# Side-chain changes in a nanobody directed at a DUF1877 protein

## The starting design

The starting design was a 117-residue nanobody (VHH), modelled against a DUF1877 domain-containing protein from Streptomycetaceae. All structures were computed, and effects on binding were inferred from those models rather than measured. Residues are numbered sequentially along each chain, not by an antibody scheme.

Target sequence: MAVTQQFARVAPDHLECCRATALDSPDADPGWDPPVDDTLDTDWALGGLLRYCRARVPDPGLTALLERVIDGDPGGDIGFLDHPGFYDGIDGPPRILSPAAVSDICRALDRVDLDDVLSGLPADPAEAAVACGFGGFKGDVRAYPARHFTATRDFFRSAALLGICMLVWRD

Starting nanobody sequence: QVQLQESGGGLVQPGGSLRLSCAASGSISGIYTTGWYRQAPGKQREPVAISDSNGRILYAEPVKGRFTISRDNAQNKVYLQMNSLKPEDTAVYYCWLSGNSRGKVSWGQGTQVTVSS

This is the structural model for those sequences.
Amino acid sequence: MAVTQQFARVAPDHLECCRATALDSPDADPGWDPPVDDTLDTDWALGGLLRYCRARVPDPGLTALLERVIDGDPGGDIGFLDHPGFYDGIDGPPRILSPAAVSDICRALDRVDLDDVLSGLPADPAEAAVACGFGGFKGDVRAYPARHFTATRDFFRSAALLGICMLVWRD
Amino acid sequence: QVQLQESGGGLVQPGGSLRLSCAASGSISGIYTTGWYRQAPGKQREPVAISDSNGRILYAEPVKGRFTISRDNAQNKVYLQMNSLKPEDTAVYYCWLSGNSRGKVSWGQGTQVTVSS
Repeated sequence: MAVTQQFARVAPDHLECCRATALDSPDADPGWDPPVDDTLDTDWALGGLLRYCRARVPDPGLTALLERVIDGDPGGDIGFLDHPGFYDGIDGPPRILSPAAVSDICRALDRVDLDDVLSGLPADPAEAAVACGFGGFKGDVRAYPARHFTATRDFFRSAALLGICMLVWRD
Repeated sequence: QVQLQESGGGLVQPGGSLRLSCAASGSISGIYTTGWYRQAPGKQREPVAISDSNGRILYAEPVKGRFTISRDNAQNKVYLQMNSLKPEDTAVYYCWLSGNSRGKVSWGQGTQVTVSS
């Protein structure tokens, strides 16, 4: 069973609508059905980037940034989303990033020089795949995390511009 | 590498208008997302407007209806038309460009906008 890293940018008013729907629903279903443009699936790429960074990049600030992007912040009173109508329930409940957290993360992501970060990847593709934990990977081991990091950065920038929250989970 | 140069900033009275320009040169890919940030004194840099390669446009809530972003893909320029300016719009305005999926974000040097009586 393969799970991937999921993000959704969401206005607080929309979350309150989902909370109200869950309260009115017989099985507490939040009625989660966001527009496709408000979601992002980054596959396994960010987890692989984090694994590589922990092993080969001596930058605790970058590691902490990636952990916060992947795992979100605690709290936010979003327990109503811990439901089969939101996700498959495999890797723990969704977490949230407040608009302020999203802005902070966006600024930090904008400072990352990904070419510099990835300069330590082994030249041999099989070794590079091992460094990222990509078993049986058949793509470009450098381009794959880079593409998804860039998509993540752009997605956080859009949420920061809109002044809204980010939900993070695996599904 | 991409170089960005802003122009069009200045001093204007409340209610006035300015048009910012940003010229991009250098190793520009054909597909990019671009836009404007601003930084007021003592504050952090914040996004103002985004224009992506597919023509989708997003605005920060404080500027919606007053600012209009546009772009000229043939000349690699992006513009910000700022109308009904307020003192709280006073900031250094930066254009930025996010090219292909592997590079870092490129920033201009910034242009000062001052809205004051």

The nanobody lay against a largely helical surface. In its framework, Tyr37 hydrogen-bonded to target Asp110 and Arg157, Gln44 hydrogen-bonded to target Arg107, and Pro47 rested on target Ala160 and Leu161. In CDR2, Ile50 and Leu58 packed around target Ser158, while Arg56 formed a salt bridge with target Asp37. CDR3 lay along target Thr150, Arg153 and Arg157. Each trial mutated the best design so far, termed the parent, and was compared with it.

## Trial 1: Y59I and G103S

With Y59I and G103S, the predicted hold on the target became much looser. In the parent, CDR2 Tyr59 had grazed target Leu161 and Leu162, and the backbone of CDR3 Gly103 had hydrogen-bonded to target Arg153. The variant could not be placed reliably, so neither mutation could be singled out, and both were discarded.

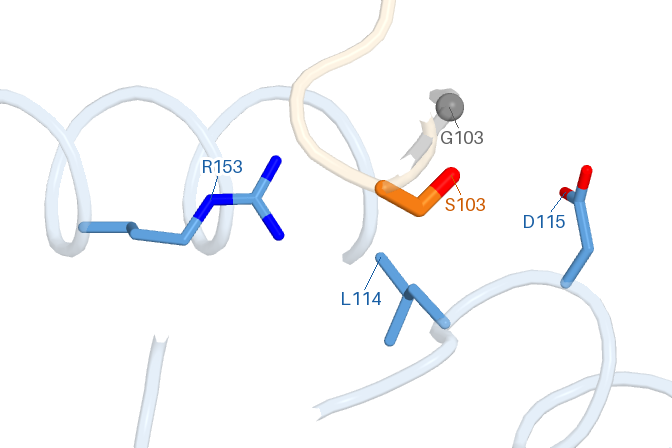
G103S laid onto the parent's pose near target Leu114, Asp115 and Arg153, with the old side chain gray, the new one orange and target residues blue. Throughout, dashed lines are the polar contacts of just the one model drawn; only those that persist from model to model count as bonds in the text.

## Trial 2: S98Y

S98Y appeared highly unfavorable to predicted binding. Ser98 in CDR3 had lightly touched target Thr150, Arg153, Asp154 and Arg157, whereas the tyrosine variant had no dependable pose. An aromatic ring probably needed more room than this enclosed, polar site offered.

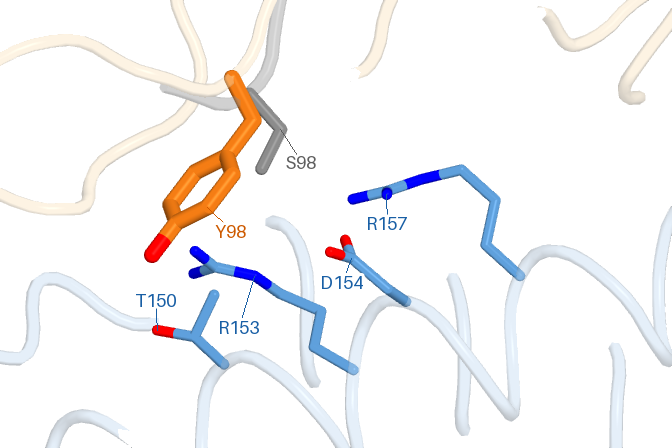
S98Y laid onto the parent's pose beside target Thr150, Arg153, Asp154 and Arg157.

## Trial 3: T33S and D52E

T33S with D52E greatly improved predicted affinity. Neither original residue had made a steady contact. Now CDR1 Ser33 hydrogen-bonded to target Asp154, and CDR2 Glu52 formed a salt bridge with target Arg9 and a hydrogen bond to target Ser158, plausibly through glutamate's longer reach. Binder Leu58 also gained packing on target Leu162, although binder Lys104 lost its packing on target Asp113. The pair shared the credit and entered the parent.

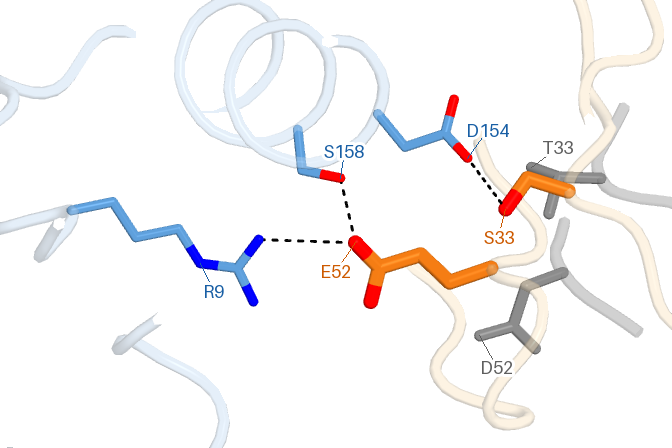
T33S and D52E with target Arg9, Asp154 and Ser158.

## Trial 4: S33T and L58M

After S33T and L58M, the modelled hold was far looser. The restored threonine only brushed target Asp154, and binder Glu52 lost its hydrogen bond to target Ser158. Methionine packed on target Ser158 and Leu162 as leucine had. The lost polar contacts may have mattered, but the mutations' effects could not be separated.

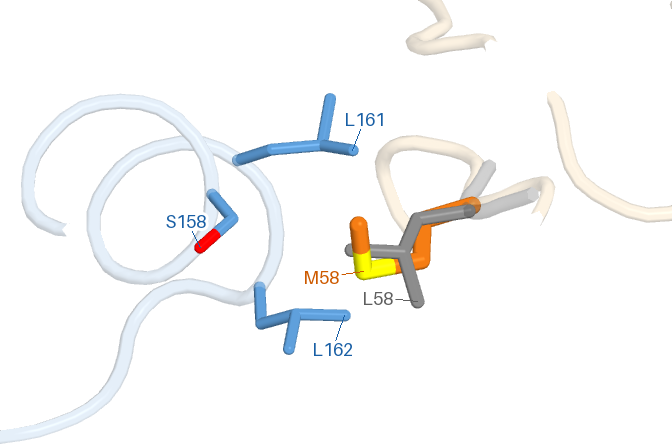
L58M beside target Ser158, Leu161 and Leu162.

## Trial 5: S98N

Placed in the parent, S98N seemed unfavorable to predicted binding. Binder Ser98 had by now acquired a hydrogen bond to target Asp154; asparagine lost it and merely skimmed target Thr150. Together with the tyrosine result, this suggested that the site required small size as well as polarity.

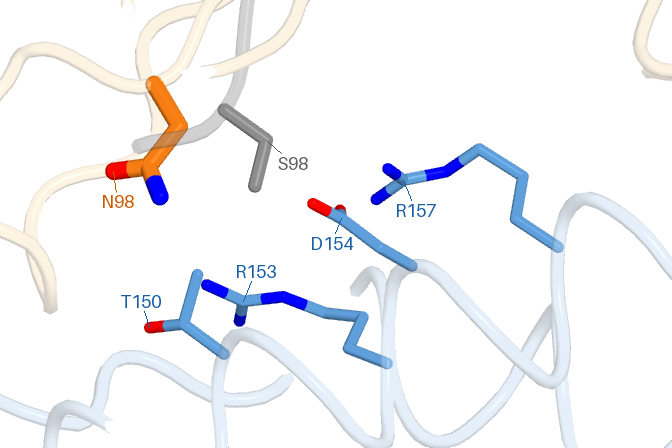
S98N among target Thr150, Arg153, Asp154 and Arg157.

## Trial 6: R56S and L58V

R56S with L58V sharply weakened predicted affinity, and no reliable pose emerged. Binder Arg56 had been paired with target Asp38, though close to the like-charged target Arg9, while Leu58 had packed on target Ser158 and Leu162. Shortening both side chains presumably removed too much CDR2 support.

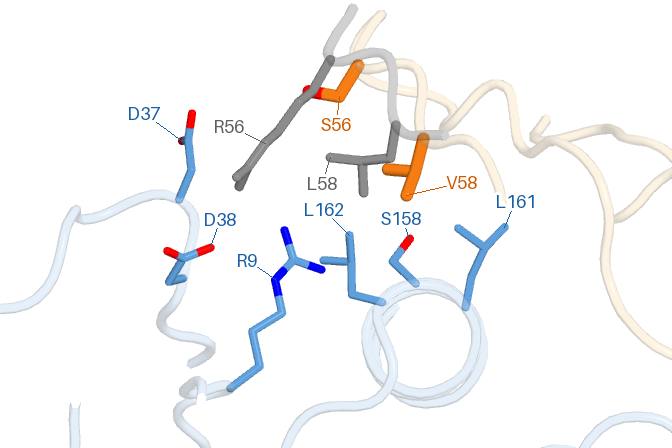
R56S and L58V near target Arg9, Asp37, Asp38, Ser158, Leu161 and Leu162.

## Trial 7: G103T

G103T left the predicted hold neither tighter nor looser. Threonine kept the backbone hydrogen bond to target Arg153, packed on target Leu114, and hydrogen-bonded to the side chain and backbone of target Asp115. Binder Lys104 regained packing on target Asp113, but binder Ser33 lost its bond to target Asp154, perhaps cancelling these gains. Glycine was retained.

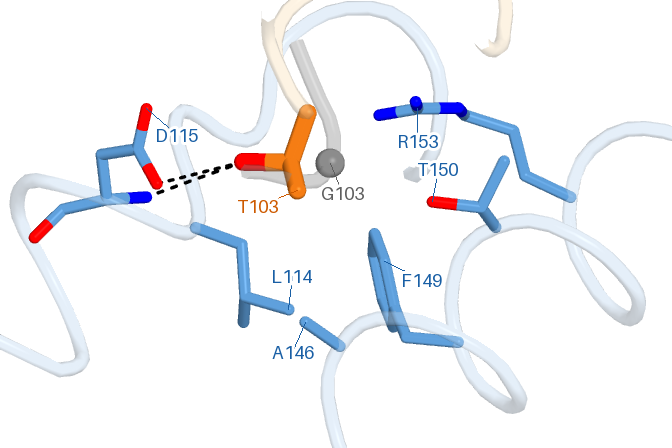
G103T beside target Leu114, Asp115 and Arg153.

## Trial 8: S101G and K104R

Introduced together, S101G and K104R appeared favorable to predicted binding. Binder Ser101 had only grazed target Ala146, whereas the glycine backbone hydrogen-bonded to target Thr150. Arginine kept lysine's salt bridge with target Asp113 and added packing against it. Between them, Gly103 gained backbone hydrogen bonds to target Leu114 and Asp115, suggesting that CDR3 had settled more closely. This variant became the parent.

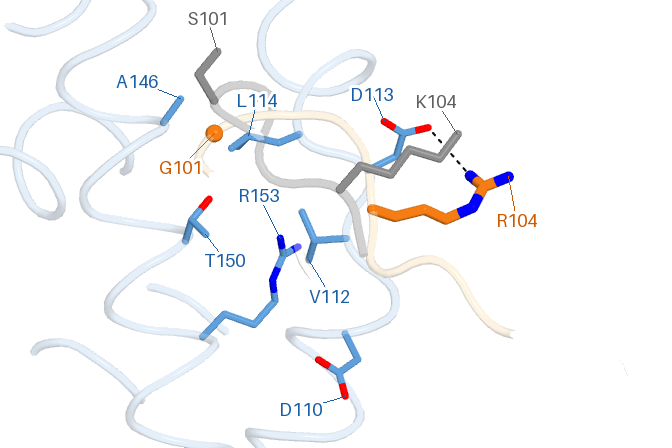
S101G and K104R with target Asp113, Leu114, Ala146 and Thr150.

## Trial 9: E52I and L58H

E52I with L58H greatly reduced predicted affinity and left the pose uncertain. In this parent's model, binder Glu52 lay only lightly against target Arg9 and Ser158, and Leu58 packed on that serine. The pair removed a charge complementary to the arginine and put a polar ring in place of an aliphatic chain; either could have been costly.

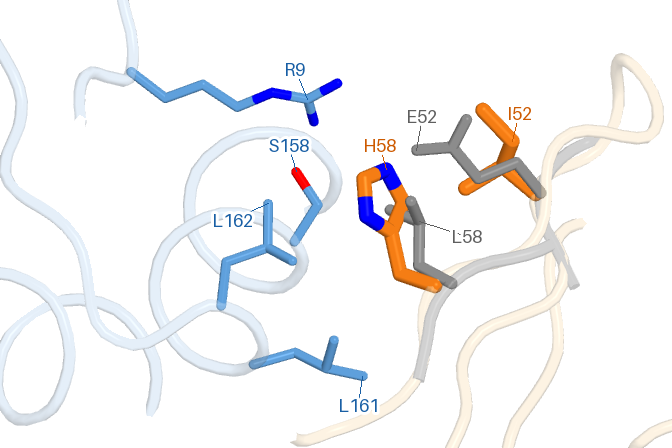
E52I and L58H laid onto the parent's pose near target Arg9, Ser158, Leu161 and Leu162.

## Trial 10: R104K

The reversion R104K made no appreciable difference to the modelled hold. Lysine still packed on target Asp113, though without the salt bridge. Either basic residue apparently served, which pointed to S101G as the likelier source of the gain in trial 8. The parent kept arginine.

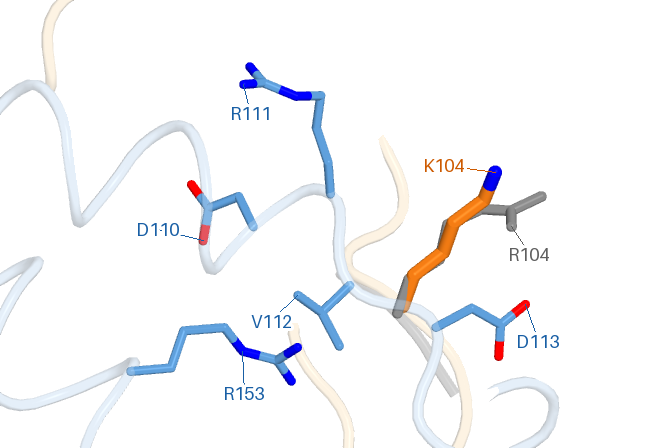
R104K near target Asp110, Asp113 and Arg153.

## Trial 11: N100G

N100G seemed to favor predicted binding and was carried forward. Asn100 in CDR3 had only brushed target Arg147 and Thr150, and glycine made no steady contact, so the contacts did not explain the gain. A second consecutive glycine may have let the loop turn with less strain.

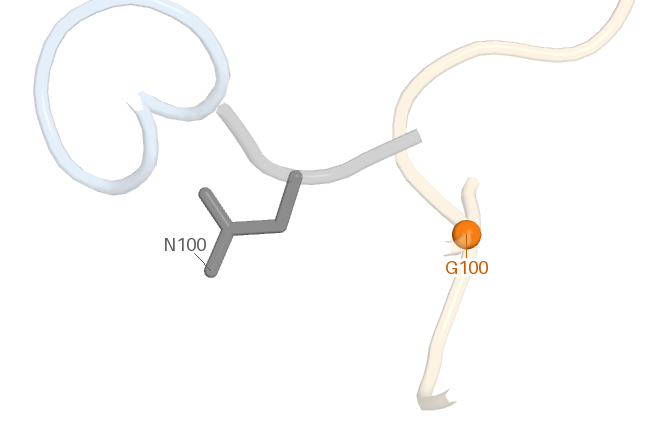
N100G with the old binder laid onto the new pose, where no target residue is close enough to be drawn.

## Trial 12: I50P

I50P severely weakened predicted affinity. Binder Ile50 had packed against target Arg157, Ser158 and Leu161, but the proline variant found no trustworthy pose. Proline has less hydrophobic reach and lacks a backbone amide hydrogen, so it may have disturbed both the packing and the start of CDR2.

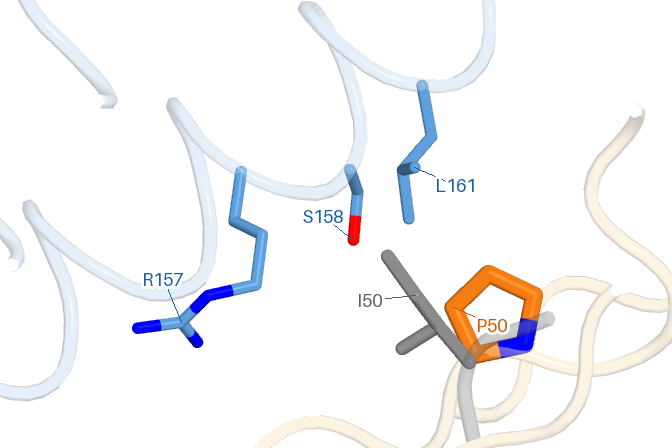
I50P beside target Arg157, Ser158 and Leu161.

## Trial 13: I50L and L58S

With I50L and L58S, the predicted hold loosened greatly. Binder Leu50 kept packing on target Ser158 but lost Arg157 and Leu161, while Ser58 only grazed target Leu161 and Leu162. Binder Glu52 also lost its hydrogen bond to target Ser158. Cover over this partly hydrophobic patch had thinned at both positions, and neither could be blamed alone.

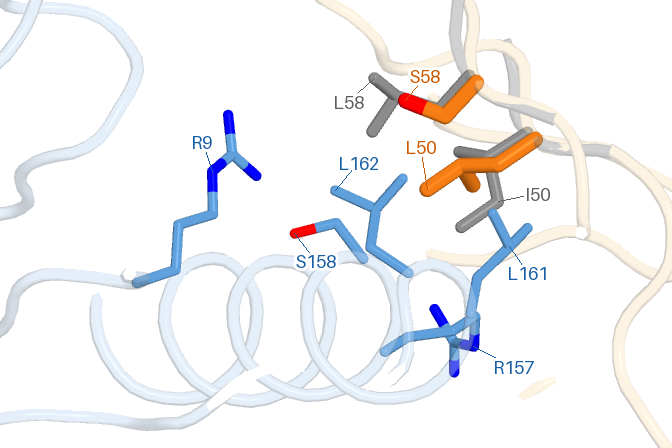
I50L and L58S with target Arg9, Arg157, Ser158, Leu161 and Leu162.

## Trial 14: Y59A

In the parent, Y59A appeared unfavorable to predicted binding. Binder Tyr59 had made glancing contact with target Leu161 and Leu162, and alanine retained only that with Leu161. So small a change hardly accounted for the result; the ring may also have supported the binder's own structure.

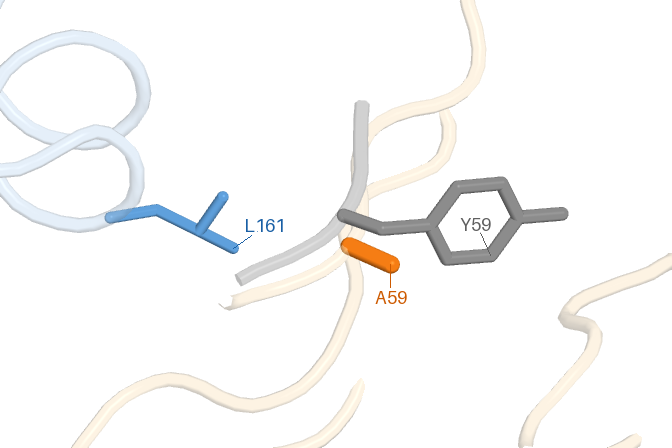
Y59A near target Leu161.

## Trial 15: L58I

L58I alone lowered predicted affinity by a large margin. Isoleucine kept the packing on target Ser158 and Leu162 and added Leu161, while, farther away, binder Arg102 came near the like-charged target Arg142. The local contacts did not explain the loss. Branching nearer the backbone may have altered how CDR2 sat, implying that shape mattered beyond hydrophobicity.

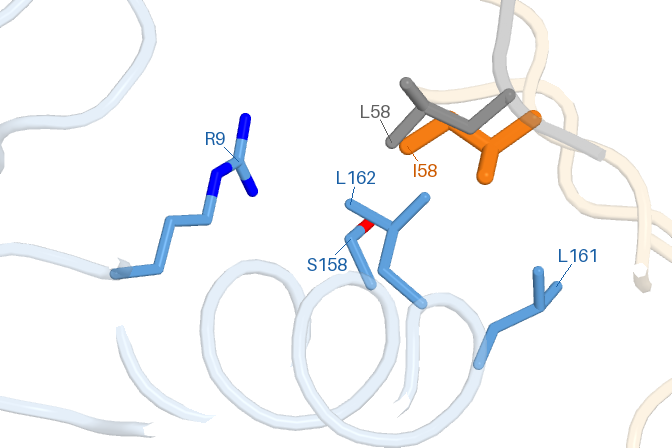
L58I with target Arg9, Ser158, Leu161 and Leu162.

## Trial 16: R56S and L58N

R56S and L58N made the computed hold much looser. Binder Ser56 escaped the repulsion from target Arg9 but gave up the salt bridge with target Asp38, only skimming target Asp37. Binder Asn58 packed on target Leu162 but no longer on Ser158. As in trial 6, a simultaneous mutation at position 58 obscured the worth of Arg56.

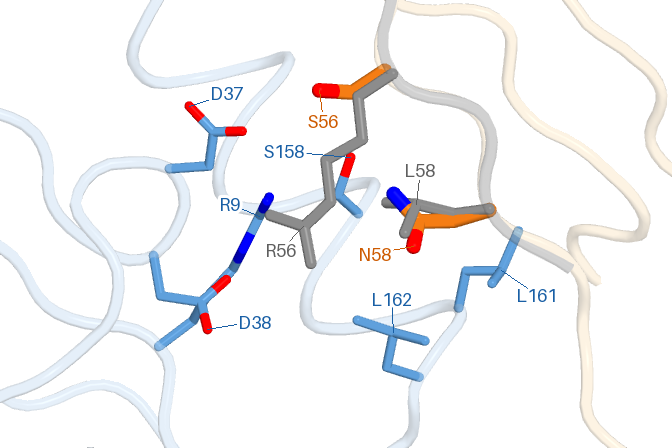
R56S and L58N near target Arg9, Asp37, Asp38, Ser158 and Leu162.

## Trial 17: V105Q

V105Q seemed detrimental to predicted binding. Val105 in CDR3 had packed on target Asp110 and Arg153; glutamine kept the latter contact and hydrogen-bonded to target Asp110 and Arg157. However, binder Tyr37 lost its own bond to Asp110, Ile50 its packing on target Ser158, and Gly103 its backbone bond to target Leu114. Binder Arg102 and Arg104 gained contacts with target Asp115, but Arg102 also approached target Arg142. Glutamine probably competed with Tyr37 and unsettled an established network.

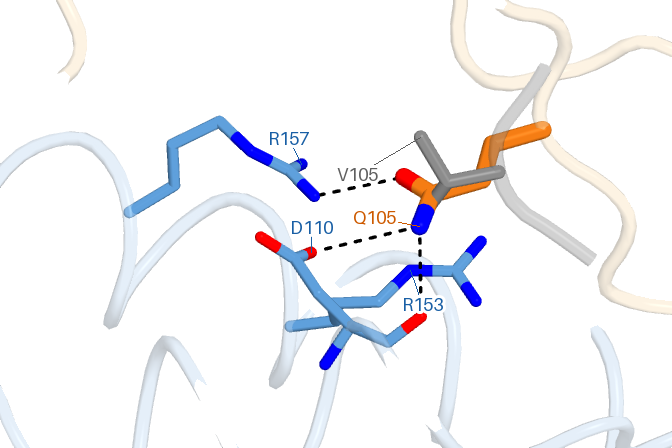
V105Q with target Asp110, Arg153 and Arg157.

## Trial 18: N54Q

N54Q left predicted affinity essentially unchanged. Neither amide at this CDR2 position touched the target steadily, and the loss of the hydrogen bond between binder Glu52 and target Ser158 carried no evident cost. Asparagine was retained.

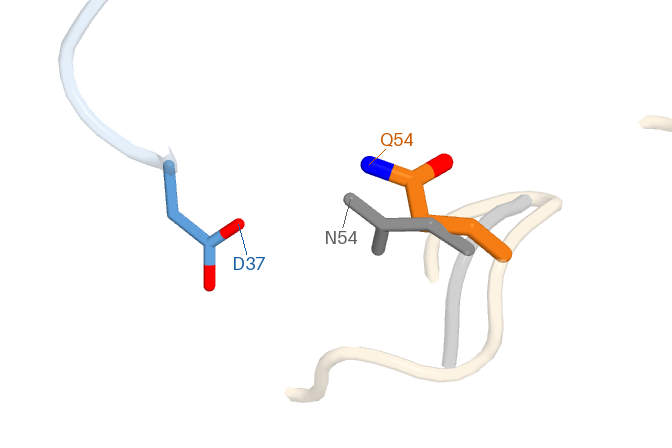
N54Q near target Asp37.

## The resulting design

The best design came from trial 11 and carried T33S, D52E, N100G, S101G and K104R. Its interface was modelled with confidence, and its predicted binding was far better than that of the starting design.

Final nanobody sequence: QVQLQESGGGLVQPGGSLRLSCAASGSISGIYSTGWYRQAPGKQREPVAISESNGRILYAEPVKGRFTISRDNAQNKVYLQMNSLKPEDTAVYYCWLSGGGRGRVSWGQGTQVTVSS

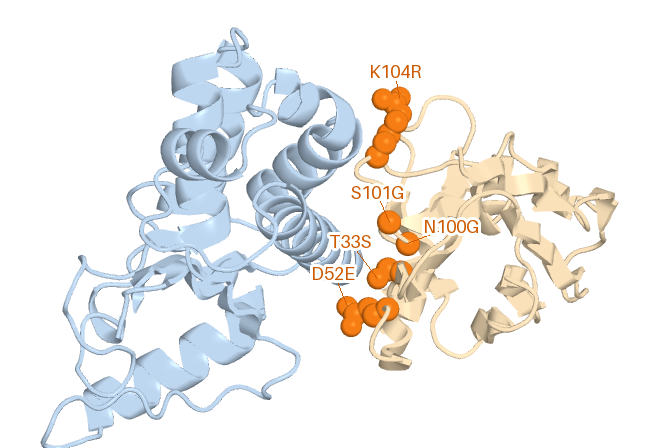
The final complex, with the target pale blue, the binder pale orange and side chains differing from the start shown as orange spheres.

## What the target wants from a binder

The predictions favored closely fitted aliphatic side chains over target Arg157, Ser158, Leu161 and Leu162, supplied by binder Ile50 and Leu58, with Tyr59 alongside. Every variant altering these positions fared worse, although many carried a second mutation. Around this patch, the models favored small hydroxyl residues at binder positions 33 and 98 for target Asp154, and glutamate at 52 for target Arg9. Binder Arg56 paired with target Asp38, but was never tested alone.

In CDR3, the predictions favored glycine at 100 and probably 101, accepted glycine or threonine at 103 and either arginine or lysine at 104, and preferred valine to glutamine at 105. Binder Tyr37, Gln44, Pro47 and Trp96 supported the interface but were never varied. The predictions argued against enlarging position 98, introducing proline at 50, replacing Leu58 even with its isomer, and adding polar contacts at the expense of existing ones.